# Mutating a minibinder against a PadR family regulator

The target was a DNA-binding PadR family transcriptional regulator from Bacillales.

Target sequence: MGRKDSISSGDLTDTHYYILLSLMTPMHGYAVMQKVEDLTEGHVVMGPGSVYTMIQKLLKAGYIKPSEQAAEQRKSYVITNQGIDIFQKELKRRKKMVEHGENALQMKGEQLP

Starting binder: MSEDEEELEQALRFAREFLREAEEILAEAEEDEDDGDEDDLEELAEDLYDFLADFLEDAIEEVRRRRR

Predicted starting complex, target first:
């Protein structure tokens, strides 16, 4: 039985990608919001409600979990092994996209005067 | 206006935006046919409140950290 959902293609949105990247280290929702904005130099900006919603989706997917440090009053999250696997798959896909773009630009430059 | 006041106003603006979005989340959950349990809505509201409280504490601490 070989039917696959389209999600199994491993395509993460930029927002999901950077949230997982940020949660390689346990952190609170506010810190995730700030880190994603900082890492992307403002190209990816989340409102606080978007942070909540995205965290809930990643929790339900099993890609992140509450940190063991959650015994503190503030909730922290951290990436799971399943989350690392999907992040690595997406990273490989993006590396190929960079290679394709660089090759295309090089070929166009060879035709310029 | 000082940089501290500007950053505090930004944090308050984020809190206001979150409260508005939380109202939408709760309204959407109330309209679902999974409304067989009012406890689910109460748990969602508590989770949203807890998230906001954590968010505000972090935002205030970040403002204080930048001023040290």

All structures and outcomes described here were computational predictions, untested by experiment.

Step 1. F18→L and E21→L altered the binder's first helix, where F18 had lain against target P48, G49 and Y52, and E21 had hydrogen-bonded to the G49 backbone. The variant was predicted to bind more weakly than the starting design, which remained the incumbent. No reliable complex emerged, but leucine could supply neither the ring nor the hydrogen bond, and either loss may have mattered.

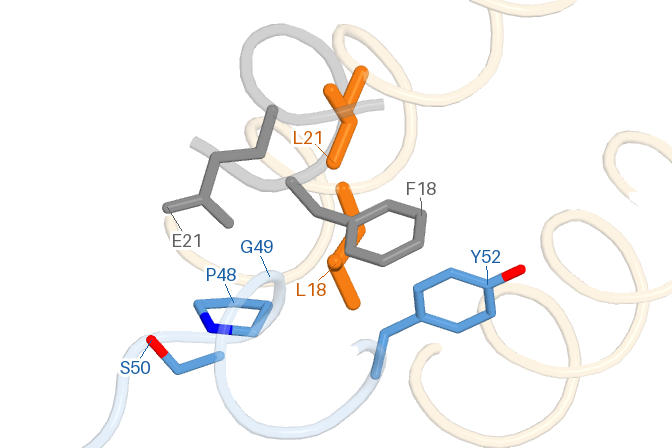
F18→L and E21→L, with old side chains in gray, new ones in orange, and target P48, G49, S50 and Y52 in blue. These views use one predicted model apiece and draw its polar contacts as dashes; the text counts only contacts that most of the models share.

Step 2. In the second helix, F51→L replaced a ring touching target G29, V51, Y52 and I55, while D54→S replaced a carboxylate meeting target R74 and the K75 backbone. The predicted effect was negative. The binder's placement became uncertain, perhaps because the smaller side chains fell short of their partners.

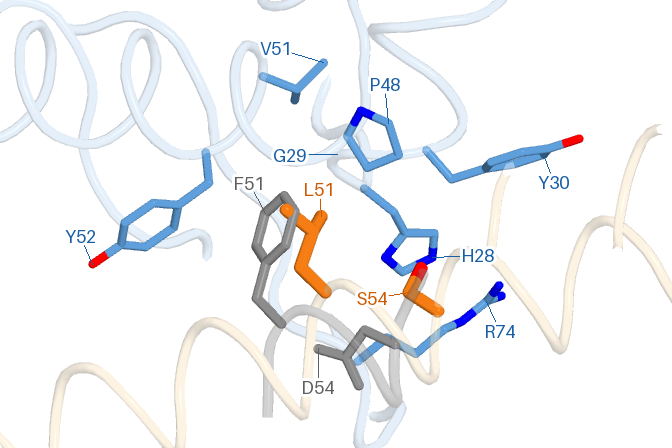
F51→L and D54→S beside target G29, V51, Y52 and R74.

Step 3. L48→A and E57→M changed residues that had rested on target Y52 and R74, respectively. The pair was expected to reduce affinity. Without a dependable model, lost cover for the tyrosine and lost attraction to the arginine were equally plausible causes.

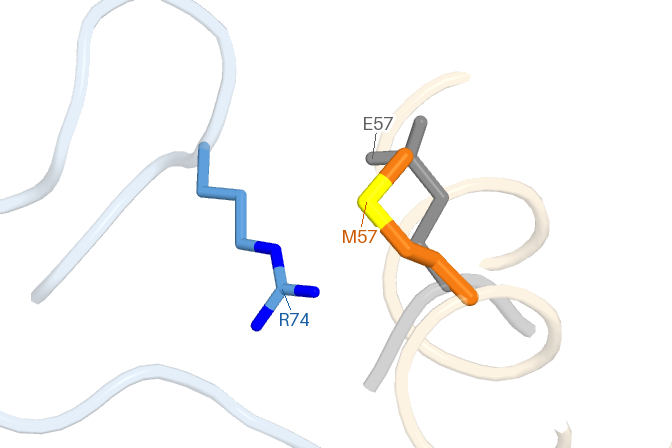
E57→M beside target R74.

Step 4. E57→Q and D58→T neutralized two acids next to target R74. D58 had formed a salt bridge with it and touched target H28 and Y30. Predicted binding was essentially unchanged, so the incumbent stayed. Q57 only grazed R74, while T58 hydrogen-bonded to it and still met Y30, suggesting that this salt bridge was dispensable.

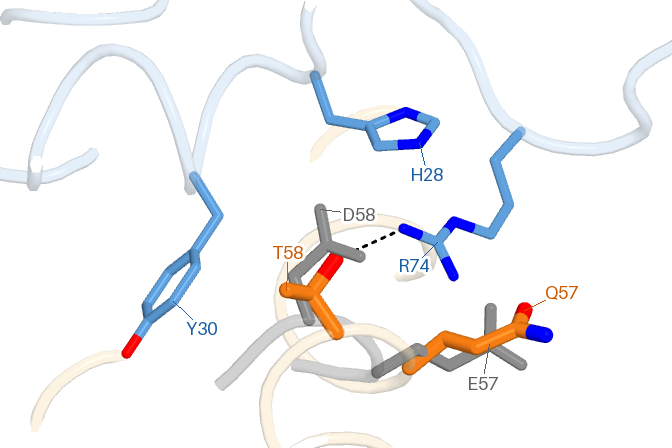
D58→T and E57→Q with target H28, Y30 and R74.

Step 5. E21→L, again at the hydrogen bond to target G49, accompanied F55→V, where the ring had covered target Y30, M33 and P48. These mutations were predicted to diminish binding. The complex could not be modelled with confidence; valine may have been too short, although the missing hydrogen bond was also a candidate.

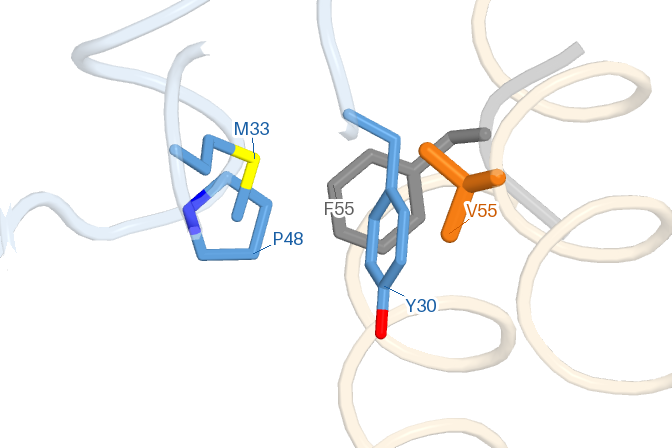
F55→V with target Y30, M33 and P48.

Step 6. F14→L, D47→E, F55→M and D58→G came together. Both phenylalanines had touched target M33 and P48, D47 had engaged target Y52 and K75, and D58 had paired with target R74. The combination was expected to enhance affinity and became the incumbent. On the target, L14 added Y30 and M55 added G29, while E47 kept only the hydrogen bond to Y52 and G58 made little contact. Better-fitting nonpolar side chains may have outweighed the lost salt bridges.

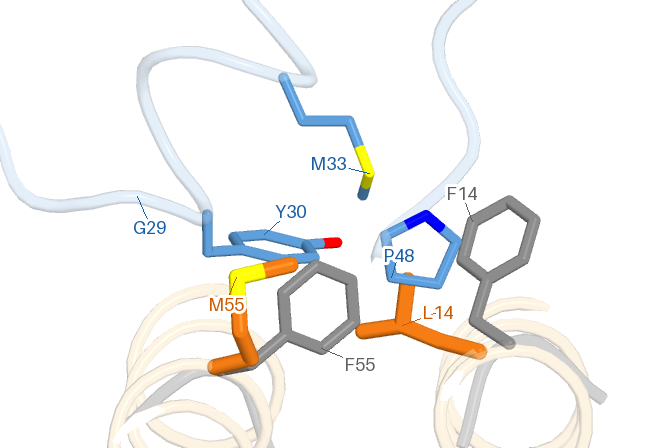
F55→M and F14→L with target G29, Y30, M33 and P48.

Step 7. Q10→V, D40→E and L52→F changed binder positions with no persistent hold on the target. Predicted to bind more tightly, this variant was carried forward. V10 brushed target Y30 and the other two stayed clear, but binder E21, I25 and L44 gained contacts with target G47, G49 and Y52, respectively, as some other contacts lapsed. The helices may have settled differently on the surface.

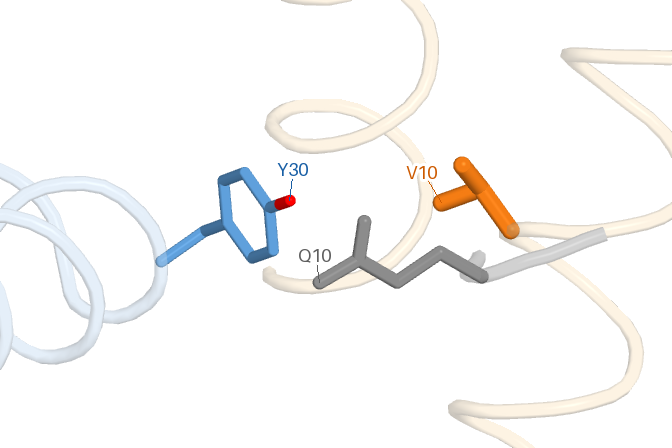
Q10→V near target Y30.

Step 8. E7→I lay outside the interface, whereas M55→Y replaced a residue nestled against target G29, Y30, P48 and V51. The predicted effect was positive, and both were kept. I7 remained out of contact, Y55 retained methionine's partners, and binder E62 reached target Q34. A rigid ring plausibly suited the flat surfaces of glycine, proline and tyrosine.

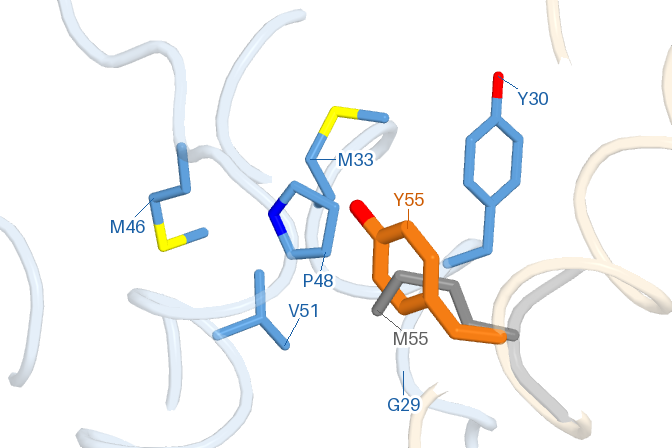
M55→Y among target G29, Y30, M33, M46, P48 and V51.

Step 9. Y55→S exchanged that ring for a small polar group, and G58→T added a side chain where glycine had skimmed target H28, Y30 and R74. Together they were expected to reduce affinity sharply. No trustworthy arrangement was found. An emptied hydrophobic site, crowding at position 58, or both could have been responsible.

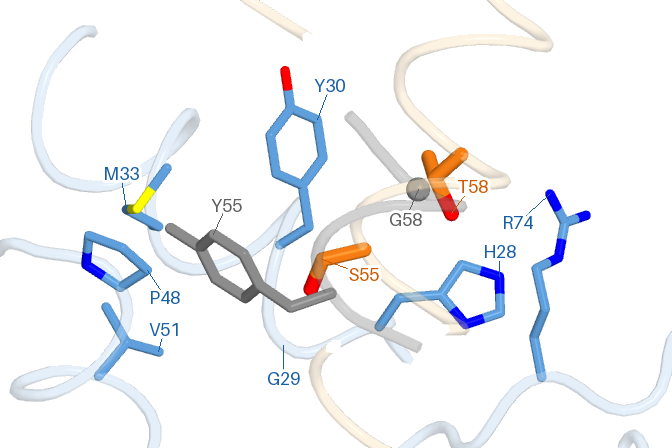
Y55→S and G58→T with target H28, Y30, P48, V51 and R74.

Step 10. D35→P in the binder's loop and Y49→E in its second helix replaced residues lacking regular target contacts. They were predicted to boost binding and joined the incumbent. Neither new residue engaged the target, so contacts did not explain the gain; proline may have stiffened the turn.

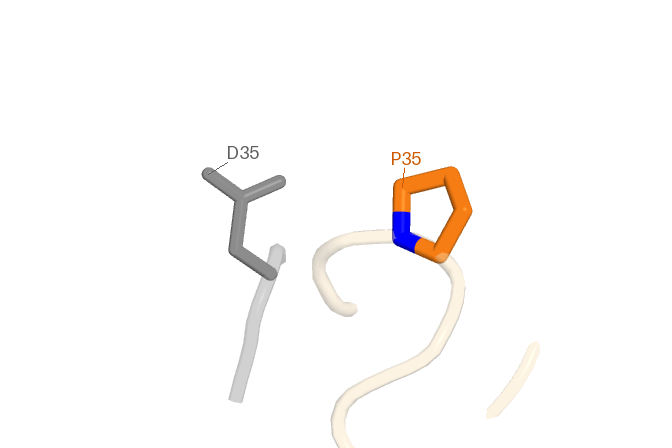
D35→P, with the old binder laid onto the new pose and no target residue close enough to draw.

Step 11. E17→T, L44→I and E47→Y were combined. E17 had lightly touched target G47 and P48, while L44 had leaned on target Y52 and E47 had hydrogen-bonded to it. The predicted effect was strongly negative. The binding geometry was left unresolved, but a bulky ring and a β-branched side chain might have disturbed the fit around Y52.

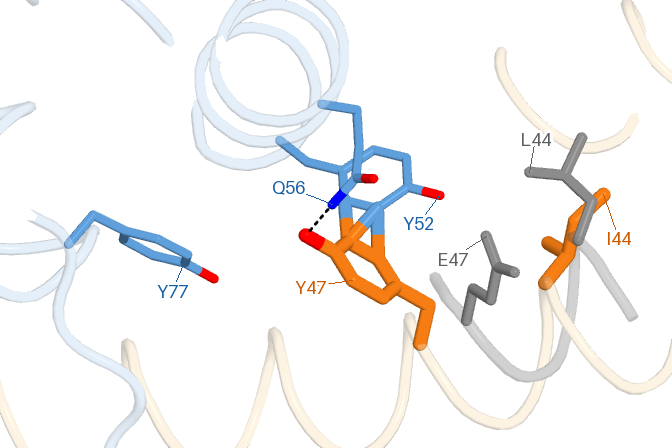
E47→Y and L44→I near target Y52, Q56 and Y77.

Step 12. E21→N, I25→L, F51→N and Y55→F spanned both helices. E21 had hydrogen-bonded to target G49 and S50, I25 had touched G49, F51 had covered target V51 and Y52, and Y55 had adjoined target Y30 and P48. This variant was predicted to bind far more weakly and had no well-defined position on the target. Shortening E21 and making F51 polar were likely costs, though neither was isolated.

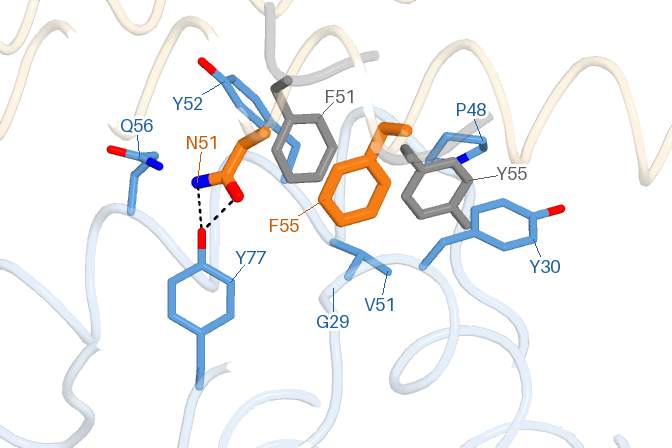
Y55→F and F51→N with target G29, Y30, P48, V51 and Y52.

Step 13. Y55→M restored methionine at the site formed by target G29, Y30, P48 and V51, and E57→A changed a residue by then out of steady contact. The mutations were expected to reduce affinity. A57 touched target R74, while M55 traded G29 for target M33. Binder F18 and F52, both on P48 in the incumbent, lost that contact, hinting at looser packing around the proline.

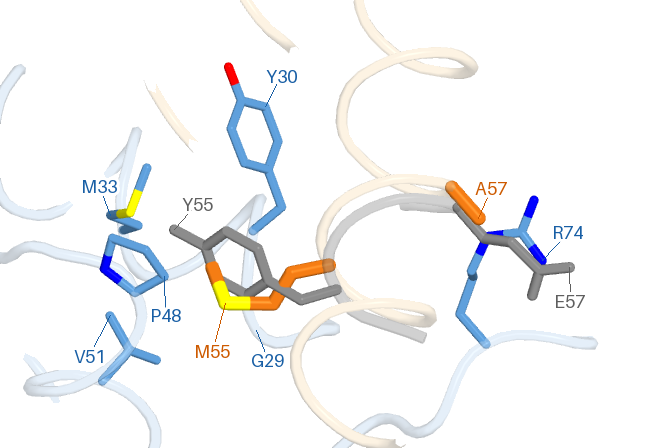
Y55→M and E57→A with target G29, Y30, M33, P48 and R74.

Step 14. D54→N neutralized a residue lying against target K75, and G58→I enlarged one that had scarcely reached target H28 and Y30. They were predicted to diminish binding greatly. No credible complex resulted. As in step 9, a β-branched residue at binder position 58 may have crowded the interface, although the lost charge offered another explanation.

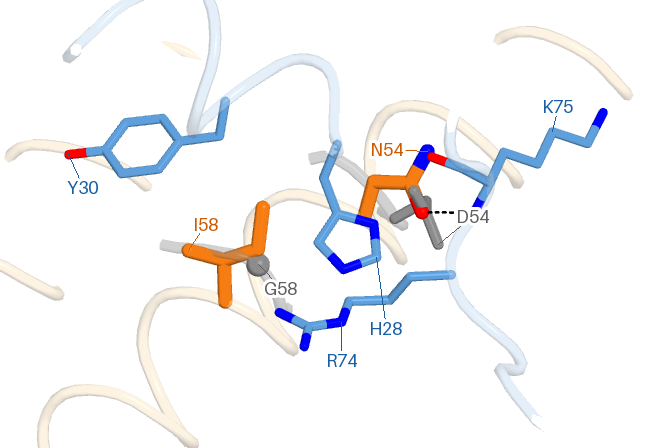
D54→N and G58→I with target H28, Y30, R74 and K75.

Step 15. E17→W, I25→S and A59→M altered, respectively, a faint contact with target G47 and P48, a contact with target G49 and one with target Y30. Much weaker binding was predicted. The docking was too uncertain to interpret, but two large side chains may have lacked room while serine gave up nonpolar surface.

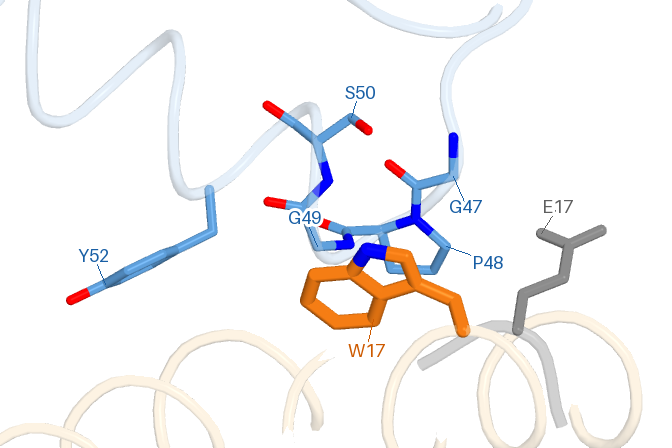
E17→W, with the variant laid onto the earlier design's pose, near target G47, P48, G49, S50 and Y52.

Step 16. D37→S changed a loop residue away from the interface, D50→E one that grazed target K75, and Y55→M the ring on target G29, Y30, P48 and V51. The predicted effect was negative. S37 and E50 behaved like their predecessors, but M55 again missed G29 and binder F52 again left P48. The repetition strengthened the inference that position 55 preferred tyrosine.

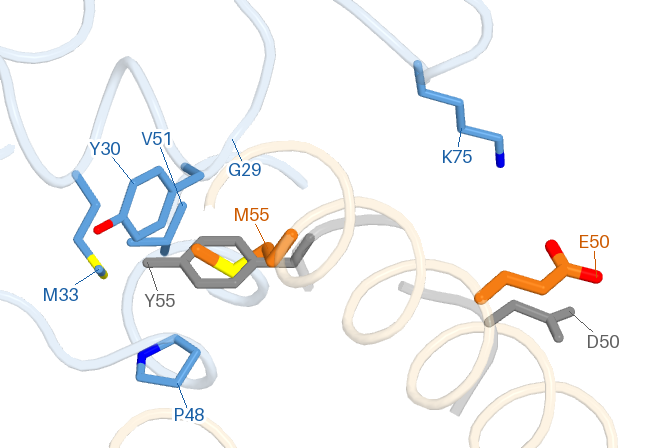
Y55→M and D50→E with target G29, Y30, P48, V51 and K75.

Step 17. F18→S replaced a ring resting on target P48, and A22→G a residue with no lasting target contact. The variant was predicted to bind more tightly and became the incumbent. S18 hardly reached P48, and binder E21 lost its hydrogen bond to target S50. However, binder D50 formed a salt bridge with target K75, and binder F51 and F52 reached target I55 and G49, respectively. Less bulk on the first helix may have let the second sit closer.

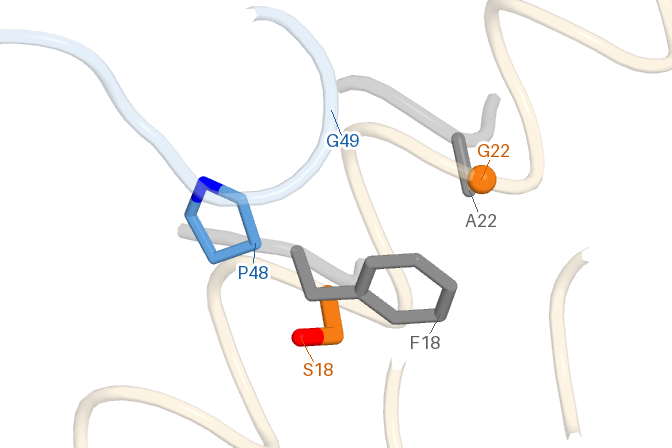
F18→S and A22→G near target P48 and G49.

The design from step 17 was the best overall and was predicted to bind far more tightly than the start. It carried E7→I, Q10→V, F14→L, F18→S, A22→G, D35→P, D40→E, D47→E, Y49→E, L52→F, F55→Y and D58→G.

Final binder: MSEDEEILEVALRLARESLREGEEILAEAEEDEDPGDEDELEELAEELEDFFADYLEGAIEEVRRRRR

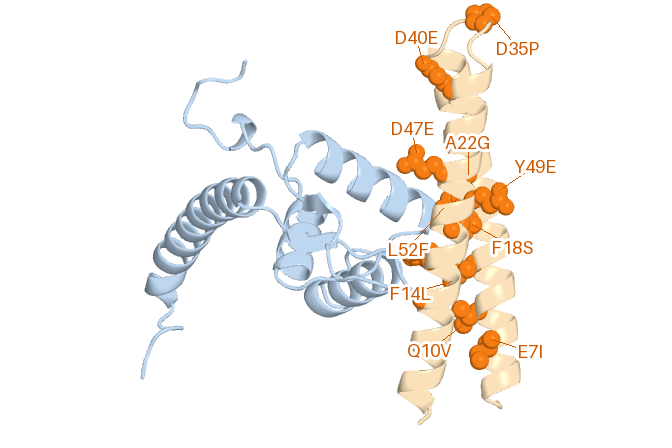
The final complex, with the target in pale blue, the binder in pale orange and side chains that differ from the start as orange spheres.

Because mutations always came in groups, preferences at single positions remained inferences. The predictions favored an aromatic center on the binder: Y55 against target G29, Y30, P48 and V51, F51 against target V51, Y52 and I55, and F52 against target P48 and G49. Aliphatic residues flanked it, with binder L14 on target Y30, I25 on G49, and L44 and L48 on Y52. Binder glutamates E21 and E47 supplied hydrogen bonds to the target's G49 backbone and Y52. At the rim, the binder's acidic D50, D54, E57 and E61 met target R74 and K75, although some earlier salt bridges had seemed expendable.

The predictions disfavored variants that shrank binder residues 48 or 51, replaced E21 or D54, put valine or serine at 55, or gave up tyrosine there. They also disfavored a variant with added bulk at 17 and 59. Position 58 tolerated threonine early on but appeared to suit glycine in later designs, and position 18 ultimately needed no ring.